The target is the phage replisome organizer N-terminal domain-containing protein from Erysipelotrichales.

Target sequence: MAETKRYYWIKLKEDFFQDDAISWIEEQKDGKECCLFYLKLCLKSLRNQGVLVRYIGDSLIPYDEKKLAEITSTRLHIVKKSIKLLSEAGLITVMDTREIQIKEFKNLVDRKLLLKR

Starting minibinder sequence: MLEELERRLVRRFPGADISVYENSNGLYVLTIDGEEILSLMPKPYALDILELFAREYMEMRRQ

Folding the sequences together gives this model.
């Protein structure tokens, strides 16, 4: 008896490191940590279609920098630096309402089927 | 390096069939229960990415 479960997942290209934006970030001080943080953001955003928010009751509340540091296990100074670099590289947008949105999110995701037995 | 990561993941997730290896094209590959999760060009920190994806994949499956 097979059980099918659907979920969204990140389709990471094998040549991820050769992307111009990624390469530029890697050149910066702490750039590898910033790239890793970006991937953590992408994974944490899957449930909200690329937007870093959480539900509190019926309200959507943006993750602030301290909460992002907590949920990604990333030091706060790296979080702050990454948000600046990722925005400059065009990989994320910080909205006027303060939430972070992953740019081109629909091009990053894939729907996967997981069989449980 | 790949062997060390594989052993760590197998120890952490003993119920899953986890493999980390370099394929014939020179890419670092992570598979879990026969499914390829990702393939990446070889760099030292690519192993950190493989580990991140393995942990997040297993967490997502638990839900």
């Amino acid at each position: 008896m097979a059980e099918t479960k659907r979920y969204y997942w990140i389709k990471l290209k094998e040549d991820f490191f050769q992307d111009d934006a990624i390469s530029w970030i890697e050149e910066q001080k702490d750039g590898k940590e910033c790239c890793l943080f970006y991937l953590k953001l992408c994974l944490k955003s899957l449930r909200n279609q690329g937007v870093l928010v959480r539900y509190i009751g019926d309200s959507l509340i943006p993750y602030d920098e301290k909460k992002l540091a907590e949920i990604t296990s990333t030091r706060l100074h790296i979080v702050k630096k990454s948000i600046k670099l990722l925005s400059e590289a065009g990989l994320i947008t910080v909205m006027d309402t303060r939430e972070i949105q992953i740019k081109e999110f629909k091009n990053l995701v894939d729907r996967k089927l997981l069989l449980k037995r | 390096m790949l062997e060390e990561l594989e052993r760590r993941l197998v120890r952490r997730f003993p119920g899953a069939d986890i493999s980390v290896y370099e394929n014939s094209n020179g890419l670092y590959v992570l598979t879990i229960d026969g499914e390829e999760i990702l393939s990446l060009m070889p760099k030292p920190y690519a192993l950190d990415i493989l580990e991140l994806f393995a942990r997040e994949y297993m967490e997502m499956r638990r839900q």

Nothing here has been measured: all structures and all effects on binding are computed predictions.

The first round makes the replacement Ala46Lys in the binder's second helix, where alanine rests against target Phe17. Under Ala46Lys, predicted affinity moves sharply downward. The variant has no reliable placement on the target, possibly because a long, charged side chain cannot fit where a methyl group meets an aromatic ring. The starting sequence remains the working design.

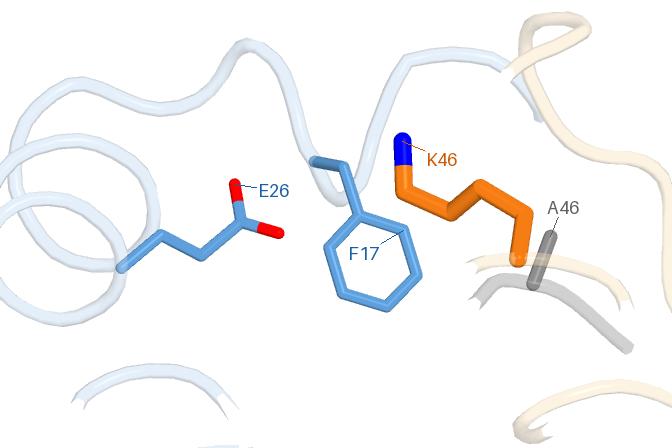
Ala46Lys beside target Phe17 and Glu26, with the old side chain in gray, the new one in orange and target residues in blue. Only one of the repeated predictions is pictured each time, with dashes for its possible hydrogen bonds; a bond that most other predictions lack is treated as absent in the text.

Round 2 tries Leu40Met in the binder's third strand, where leucine touches target Leu12, Glu14 and Phe17. Binding rises, according to the model, and Met40 enters the working design. Methionine keeps only the Phe17 contact. Elsewhere, binder Glu35 gains a hydrogen bond to target Tyr7 and binder Leu38 meets target Leu12, while binder Met41 loses its backbone hydrogen bond with target Glu14 and its contacts with Asp15 and Gln18. The flexible, unbranched side chain may let the strand settle more favorably along the target.

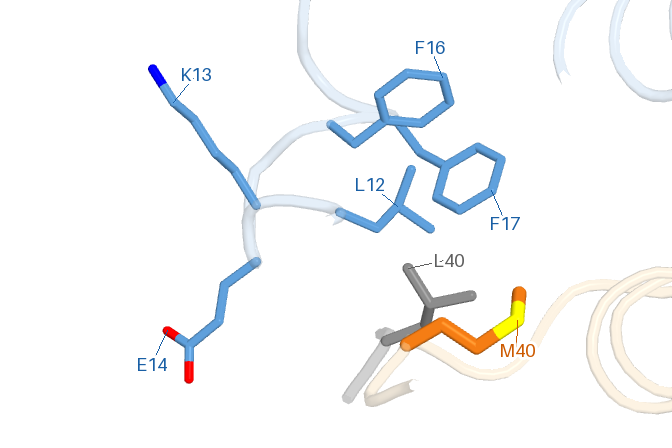
Leu40Met with target Leu12, Lys13, Glu14, Phe16 and Phe17.

Round 3 introduces Ile49Val in the second helix, at an isoleucine that contacts target Phe17 and Leu39. The variant's affinity is estimated to be lower than that of the working design, so Ile49 stays. Valine still touches Leu39 but no longer reaches Phe17, which suggests that this position needs a nonpolar side chain long enough to span both.

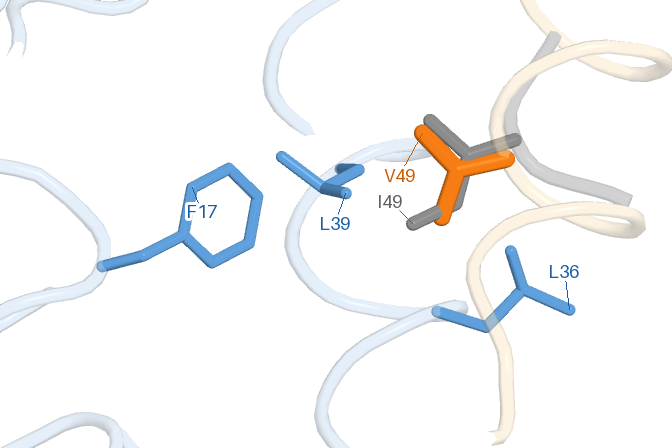
Ile49Val with target Phe17, Leu36 and Leu39.

In round 4, Phe53Val alters a second-helix residue whose ring lies against target Trp9, Ile10 and Leu43. The predicted direction for binding is steeply downward, and Phe53 is kept. No dependable bound arrangement emerges. Valine is hydrophobic, but probably too small to fill the space the ring occupies.

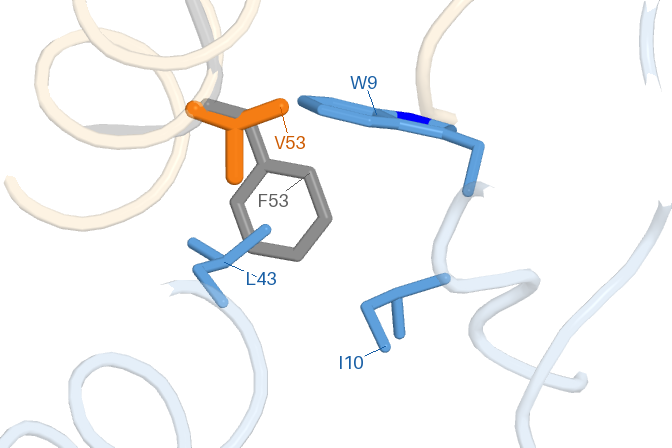
Phe53Val, overlaid on the earlier design's pose, with target Trp9, Ile10 and Leu43.

Round 5 makes Arg61His near the end of the second helix, where arginine leans on target Leu114. Computed affinity is greatly decreased relative to the working design, which keeps Arg61. The model cannot place the variant with confidence. Arginine's long hydrocarbon stem can pack against a leucine, and the shorter histidine may lack that reach, although this contact alone hardly explains so large an effect.

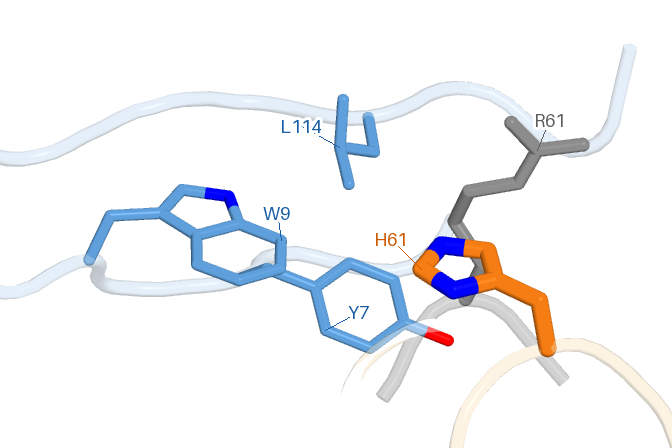
Arg61His with target Tyr7, Trp9 and Leu114.

Round 6 tests Ile49Gln, at the binder isoleucine that bridges target Phe17 and Leu39. The replacement is predicted to make the binder far inferior to the working design and is set aside. Its position on the target becomes uncertain. Glutamine has length, but its polar amide would presumably shed water between these nonpolar residues without finding a hydrogen-bond partner.

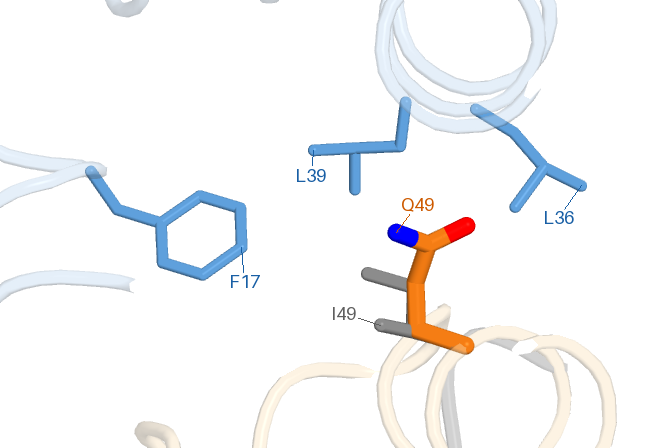
Ile49Gln, superposed on the earlier design's pose, with target Phe17, Leu36 and Leu39.

Round 7 brings Met41Pro to the loop after the third strand, where methionine now touches target Phe17. With this replacement, modelled affinity moves upward, and Pro41 joins Met40 in the working design. Proline touches the same Phe17, so the contacts do not explain the gain. Its ring restricts the backbone and may hold the loop in a shape suited to binding while still offering a nonpolar surface.

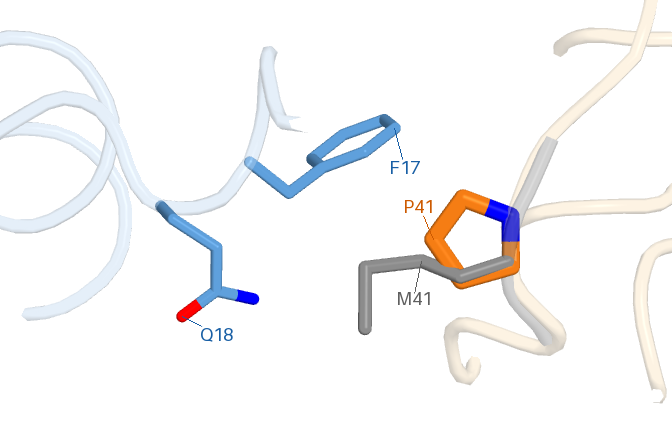
Met41Pro with target Phe17 and Gln18.

Round 8 tries Leu52Arg in the second helix, where leucine nestles among target Leu39, Lys40 and Leu43. Binding drops heavily in the model, and Leu52 is retained. No well-defined complex is obtained. Arginine likely fits this compact hydrophobic site poorly, and it would also bring a positive charge close to that of target Lys40.

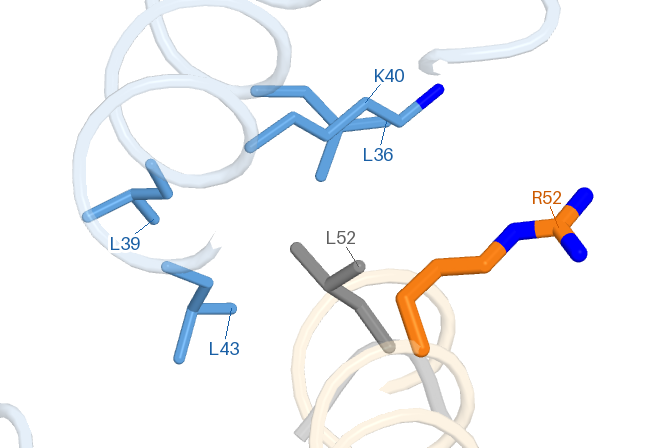
Leu52Arg, overlaid on the earlier design's pose, with target Leu36, Leu39, Lys40 and Leu43.

In round 9, Leu27Val changes a second-strand residue that has no lasting contact with the target in the working design. The variant's affinity is estimated to be close to that of the working design, and the replacement is not adopted. Valine likewise makes no persistent contact, although binder Tyr57 loses its packing against target Tyr7. Position 27 seems peripheral enough to accept either aliphatic residue.

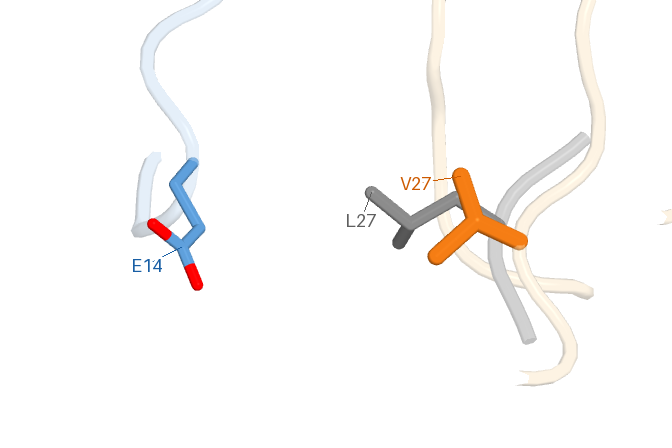
Leu27Val with target Glu14.

Round 10 makes Pro41Asp, at the binder loop proline that sits against target Phe17. Predicted binding heads strongly downward, so Pro41 stays. Aspartate leaves Phe17 and only grazes target Glu14 and Gln18. It offers neither the nonpolar surface of methionine and proline nor proline's rigidity, and its negative charge may be unwelcome near Glu14.

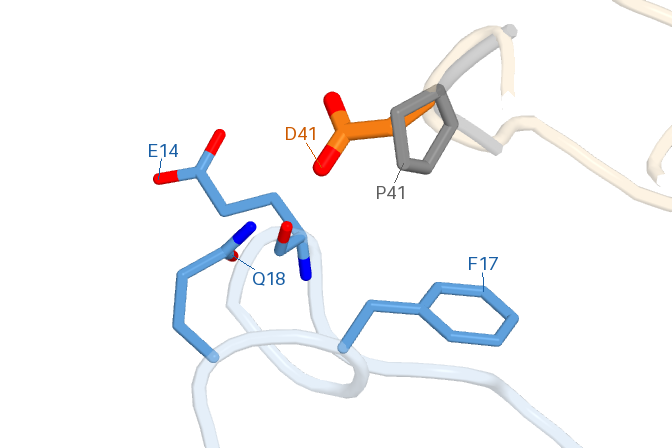
Pro41Asp with target Glu14, Phe17 and Gln18.

Round 11 introduces Leu52Met, where the binder's leucine contacts target Leu39, Lys40 and Leu43. Modelled affinity is much decreased relative to the working design, which keeps leucine. Methionine touches the same residues, but the surrounding interface shifts. Binder Ile49 loses target Phe17, binder Tyr45 packs against Phe17 instead of target Glu26, and binder Leu27 and Glu56 pick up target Glu14 and Trp9, respectively. Hydrophobicity alone appears insufficient here, and leucine's branched shape may be what seats the helix.

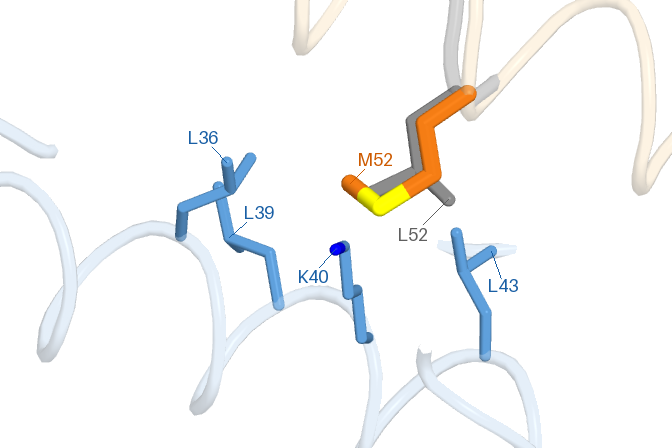
Leu52Met with target Leu36, Leu39, Lys40 and Leu43.

Round 12 tests Phe53Asn, at a binder ring that now contacts target Trp9, Ile10, Leu12 and Leu43. In binding the target, this variant is expected to be far inferior to the working design, and it is discarded. The model finds no convincing way to dock it. A small polar amide is probably a poor substitute for a broad aromatic face in this hydrophobic cluster.

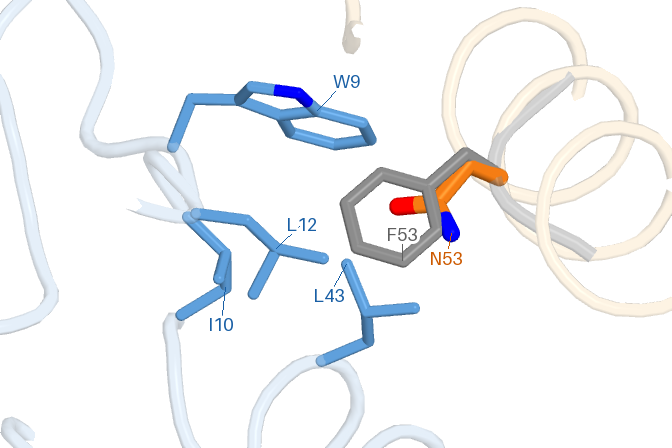
Phe53Asn, superposed on the earlier design's pose, with target Trp9, Ile10, Leu12 and Leu43.

In round 13, Glu56Asp alters a second-helix glutamate that touches target Leu43 and forms a salt bridge with target Lys44. Under Glu56Asp, computed affinity falls a long way, and Glu56 is kept. Aspartate retains Leu43 but loses the salt bridge. In the binder's third strand, Glu35 gains contact with target Trp9 but loses its hydrogen bond to target Tyr7, while binder Glu36 and Ile37 lose their backbone hydrogen bonds to target Lys112 and Trp9. The charge is unchanged, so the likely cause is the shorter reach of a side chain with one methylene fewer.

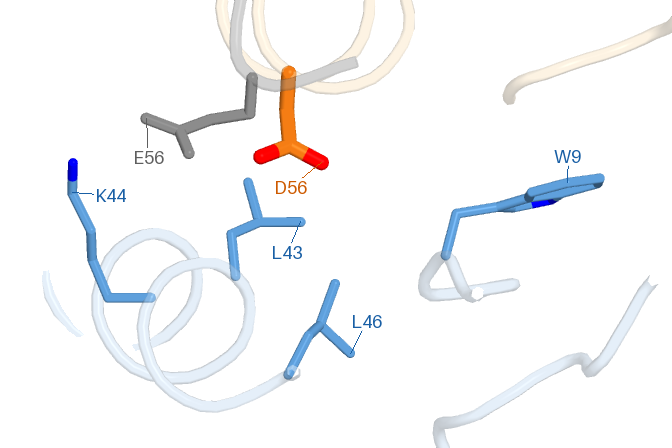
Glu56Asp with target Trp9, Leu43, Lys44 and Leu46.

Round 14 tries Asp33Leu, at a binder loop aspartate that only brushes target Arg117. Binding holds roughly steady, according to the model, and the working design keeps Asp33. Leucine makes no consistent contact with the target. That an acid can give way to a hydrophobic residue with so little effect suggests that this position contributes little to the interface.

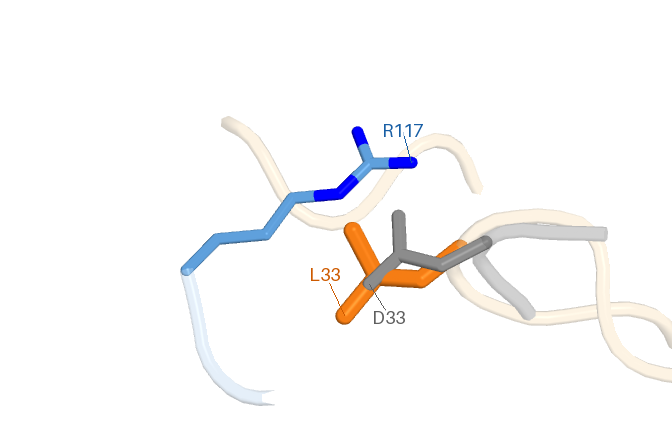
Asp33Leu with target Arg117.

Round 15 makes Tyr57Leu in the second helix, where tyrosine lies against target Tyr7 and Trp9. The variant's estimated affinity is lower than that of the working design, so Tyr57 remains. Leucine touches only Trp9, and the hydrogen bonds from binder Glu35 to target Tyr7 and from the binder Ile37 backbone to target Trp9 disappear. The tyrosine ring may be needed to span both target aromatics and steady the strand beside them.

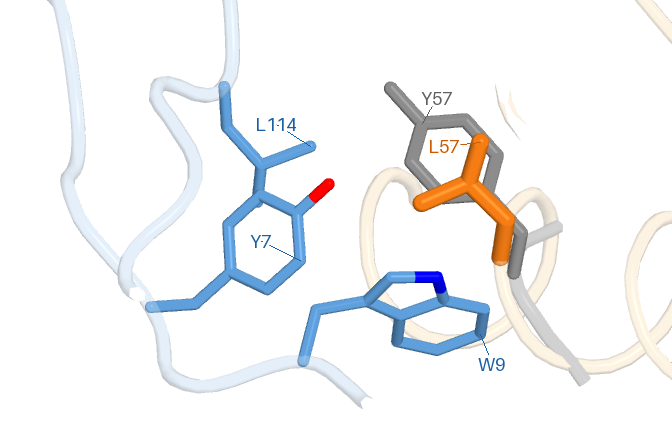
Tyr57Leu with target Tyr7, Trp9 and Leu114.

Round 16 applies Tyr57Ile to the same binder tyrosine, the partner of target Tyr7 and Trp9. The computed direction for binding is sharply downward, and the working design is unchanged. No trustworthy bound structure results. Like leucine, isoleucine lacks the ring, and its branching next to the backbone may suit this helical site even less.

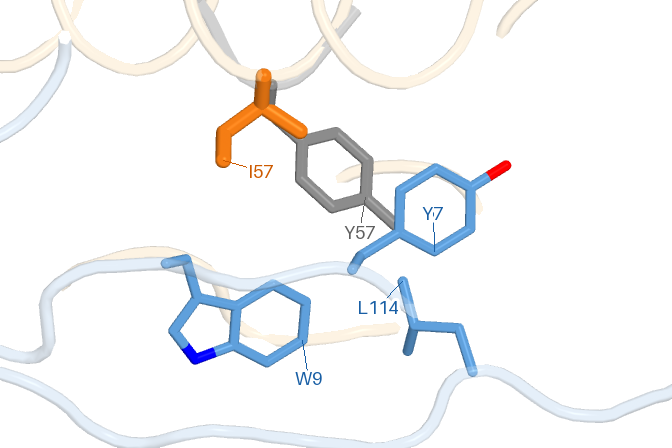
Tyr57Ile with target Tyr7, Trp9 and Leu114.

Round 17 introduces Phe53Ile, where the binder's phenylalanine meets target Trp9, Ile10, Leu12 and Leu43. Predicted affinity is greatly decreased relative to the working design, and Phe53 stays. How the variant would sit on the target is unresolved. Isoleucine is larger than valine and strongly hydrophobic, so the site seems to depend on the size and flat shape of the ring.

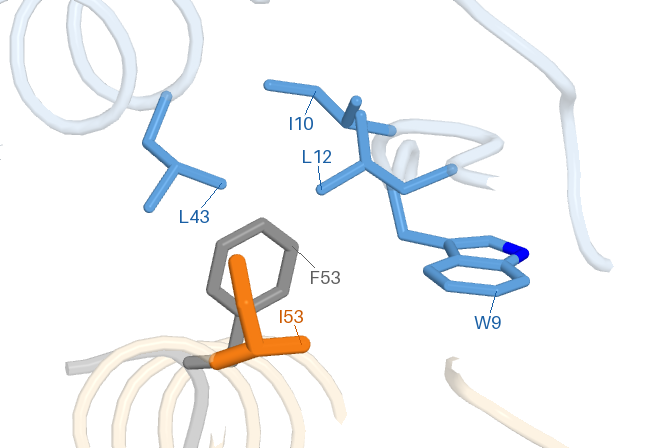
Phe53Ile with target Trp9, Ile10, Leu12 and Leu43.

Round 18 tests Phe53Asp, again at the ring that contacts target Trp9, Ile10, Leu12 and Leu43. The replacement is predicted to leave the binder far inferior to the working design and is not carried forward. The model settles on no clear binding mode. Aspartate presumably combines the loss of aromatic packing with the cost of burying a charge.

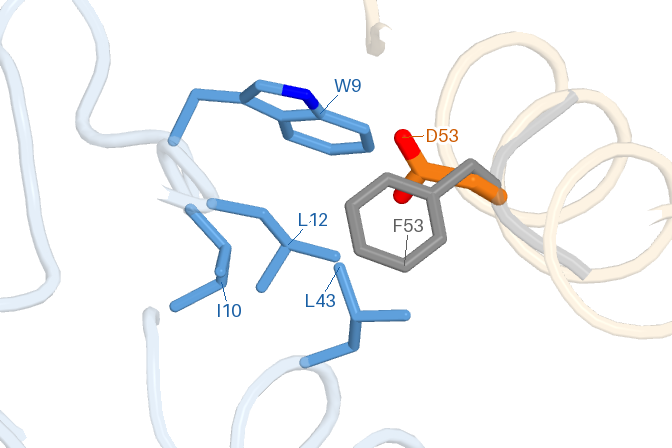
Phe53Asp, overlaid on the earlier design's pose, with target Trp9, Ile10, Leu12 and Leu43.

The best design overall carries Leu40Met and Met41Pro. It is predicted to bind far better than the starting design, and its interface is modelled with confidence.

Final sequence: MLEELERRLVRRFPGADISVYENSNGLYVLTIDGEEILSMPPKPYALDILELFAREYMEMRRQ

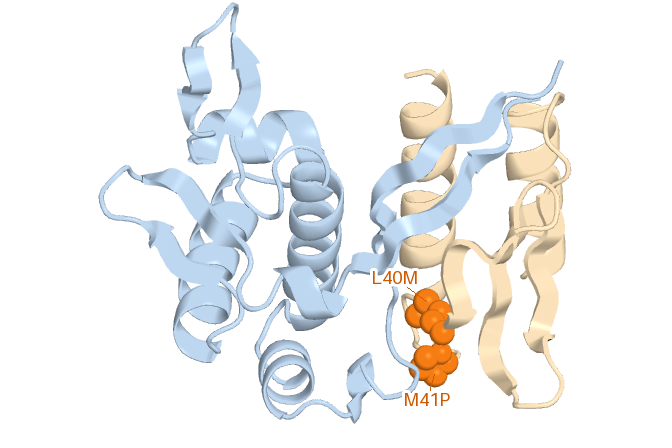
The whole final complex, with the target in pale blue, the binder in pale orange and the side chains from Leu40Met and Met41Pro as orange spheres.

The predictions favor a binder whose second helix presents closely fitted hydrophobic side chains to this target. They call for an aromatic ring at binder position 53 against target Trp9, Ile10, Leu12 and Leu43, leucine at 52 against target Leu39, Lys40 and Leu43, isoleucine at 49 across target Phe17 and Leu39, and tyrosine at 57 across target Tyr7 and Trp9. Reach also appears to matter for binder Glu56, which pairs with target Lys44, and perhaps for binder Arg61, which rests on target Leu114. Around target Phe17, the preferred binder residues are a flexible methionine at 40, a rigid proline at 41 and alanine rather than lysine at 46. In the modelled complex, binder strand residues 35 to 37 add hydrogen bonds to target Tyr7, Lys112 and Trp9, though they were not themselves varied.

The predictions disfavor charged or polar residues at the nonpolar contacts, aliphatic substitutes for the aromatic rings, shorter side chains at binder positions 49, 56 and 61, and even the similarly sized methionine at 52. Binder positions 27 and 33 tolerate the replacements tried, with no predicted gain.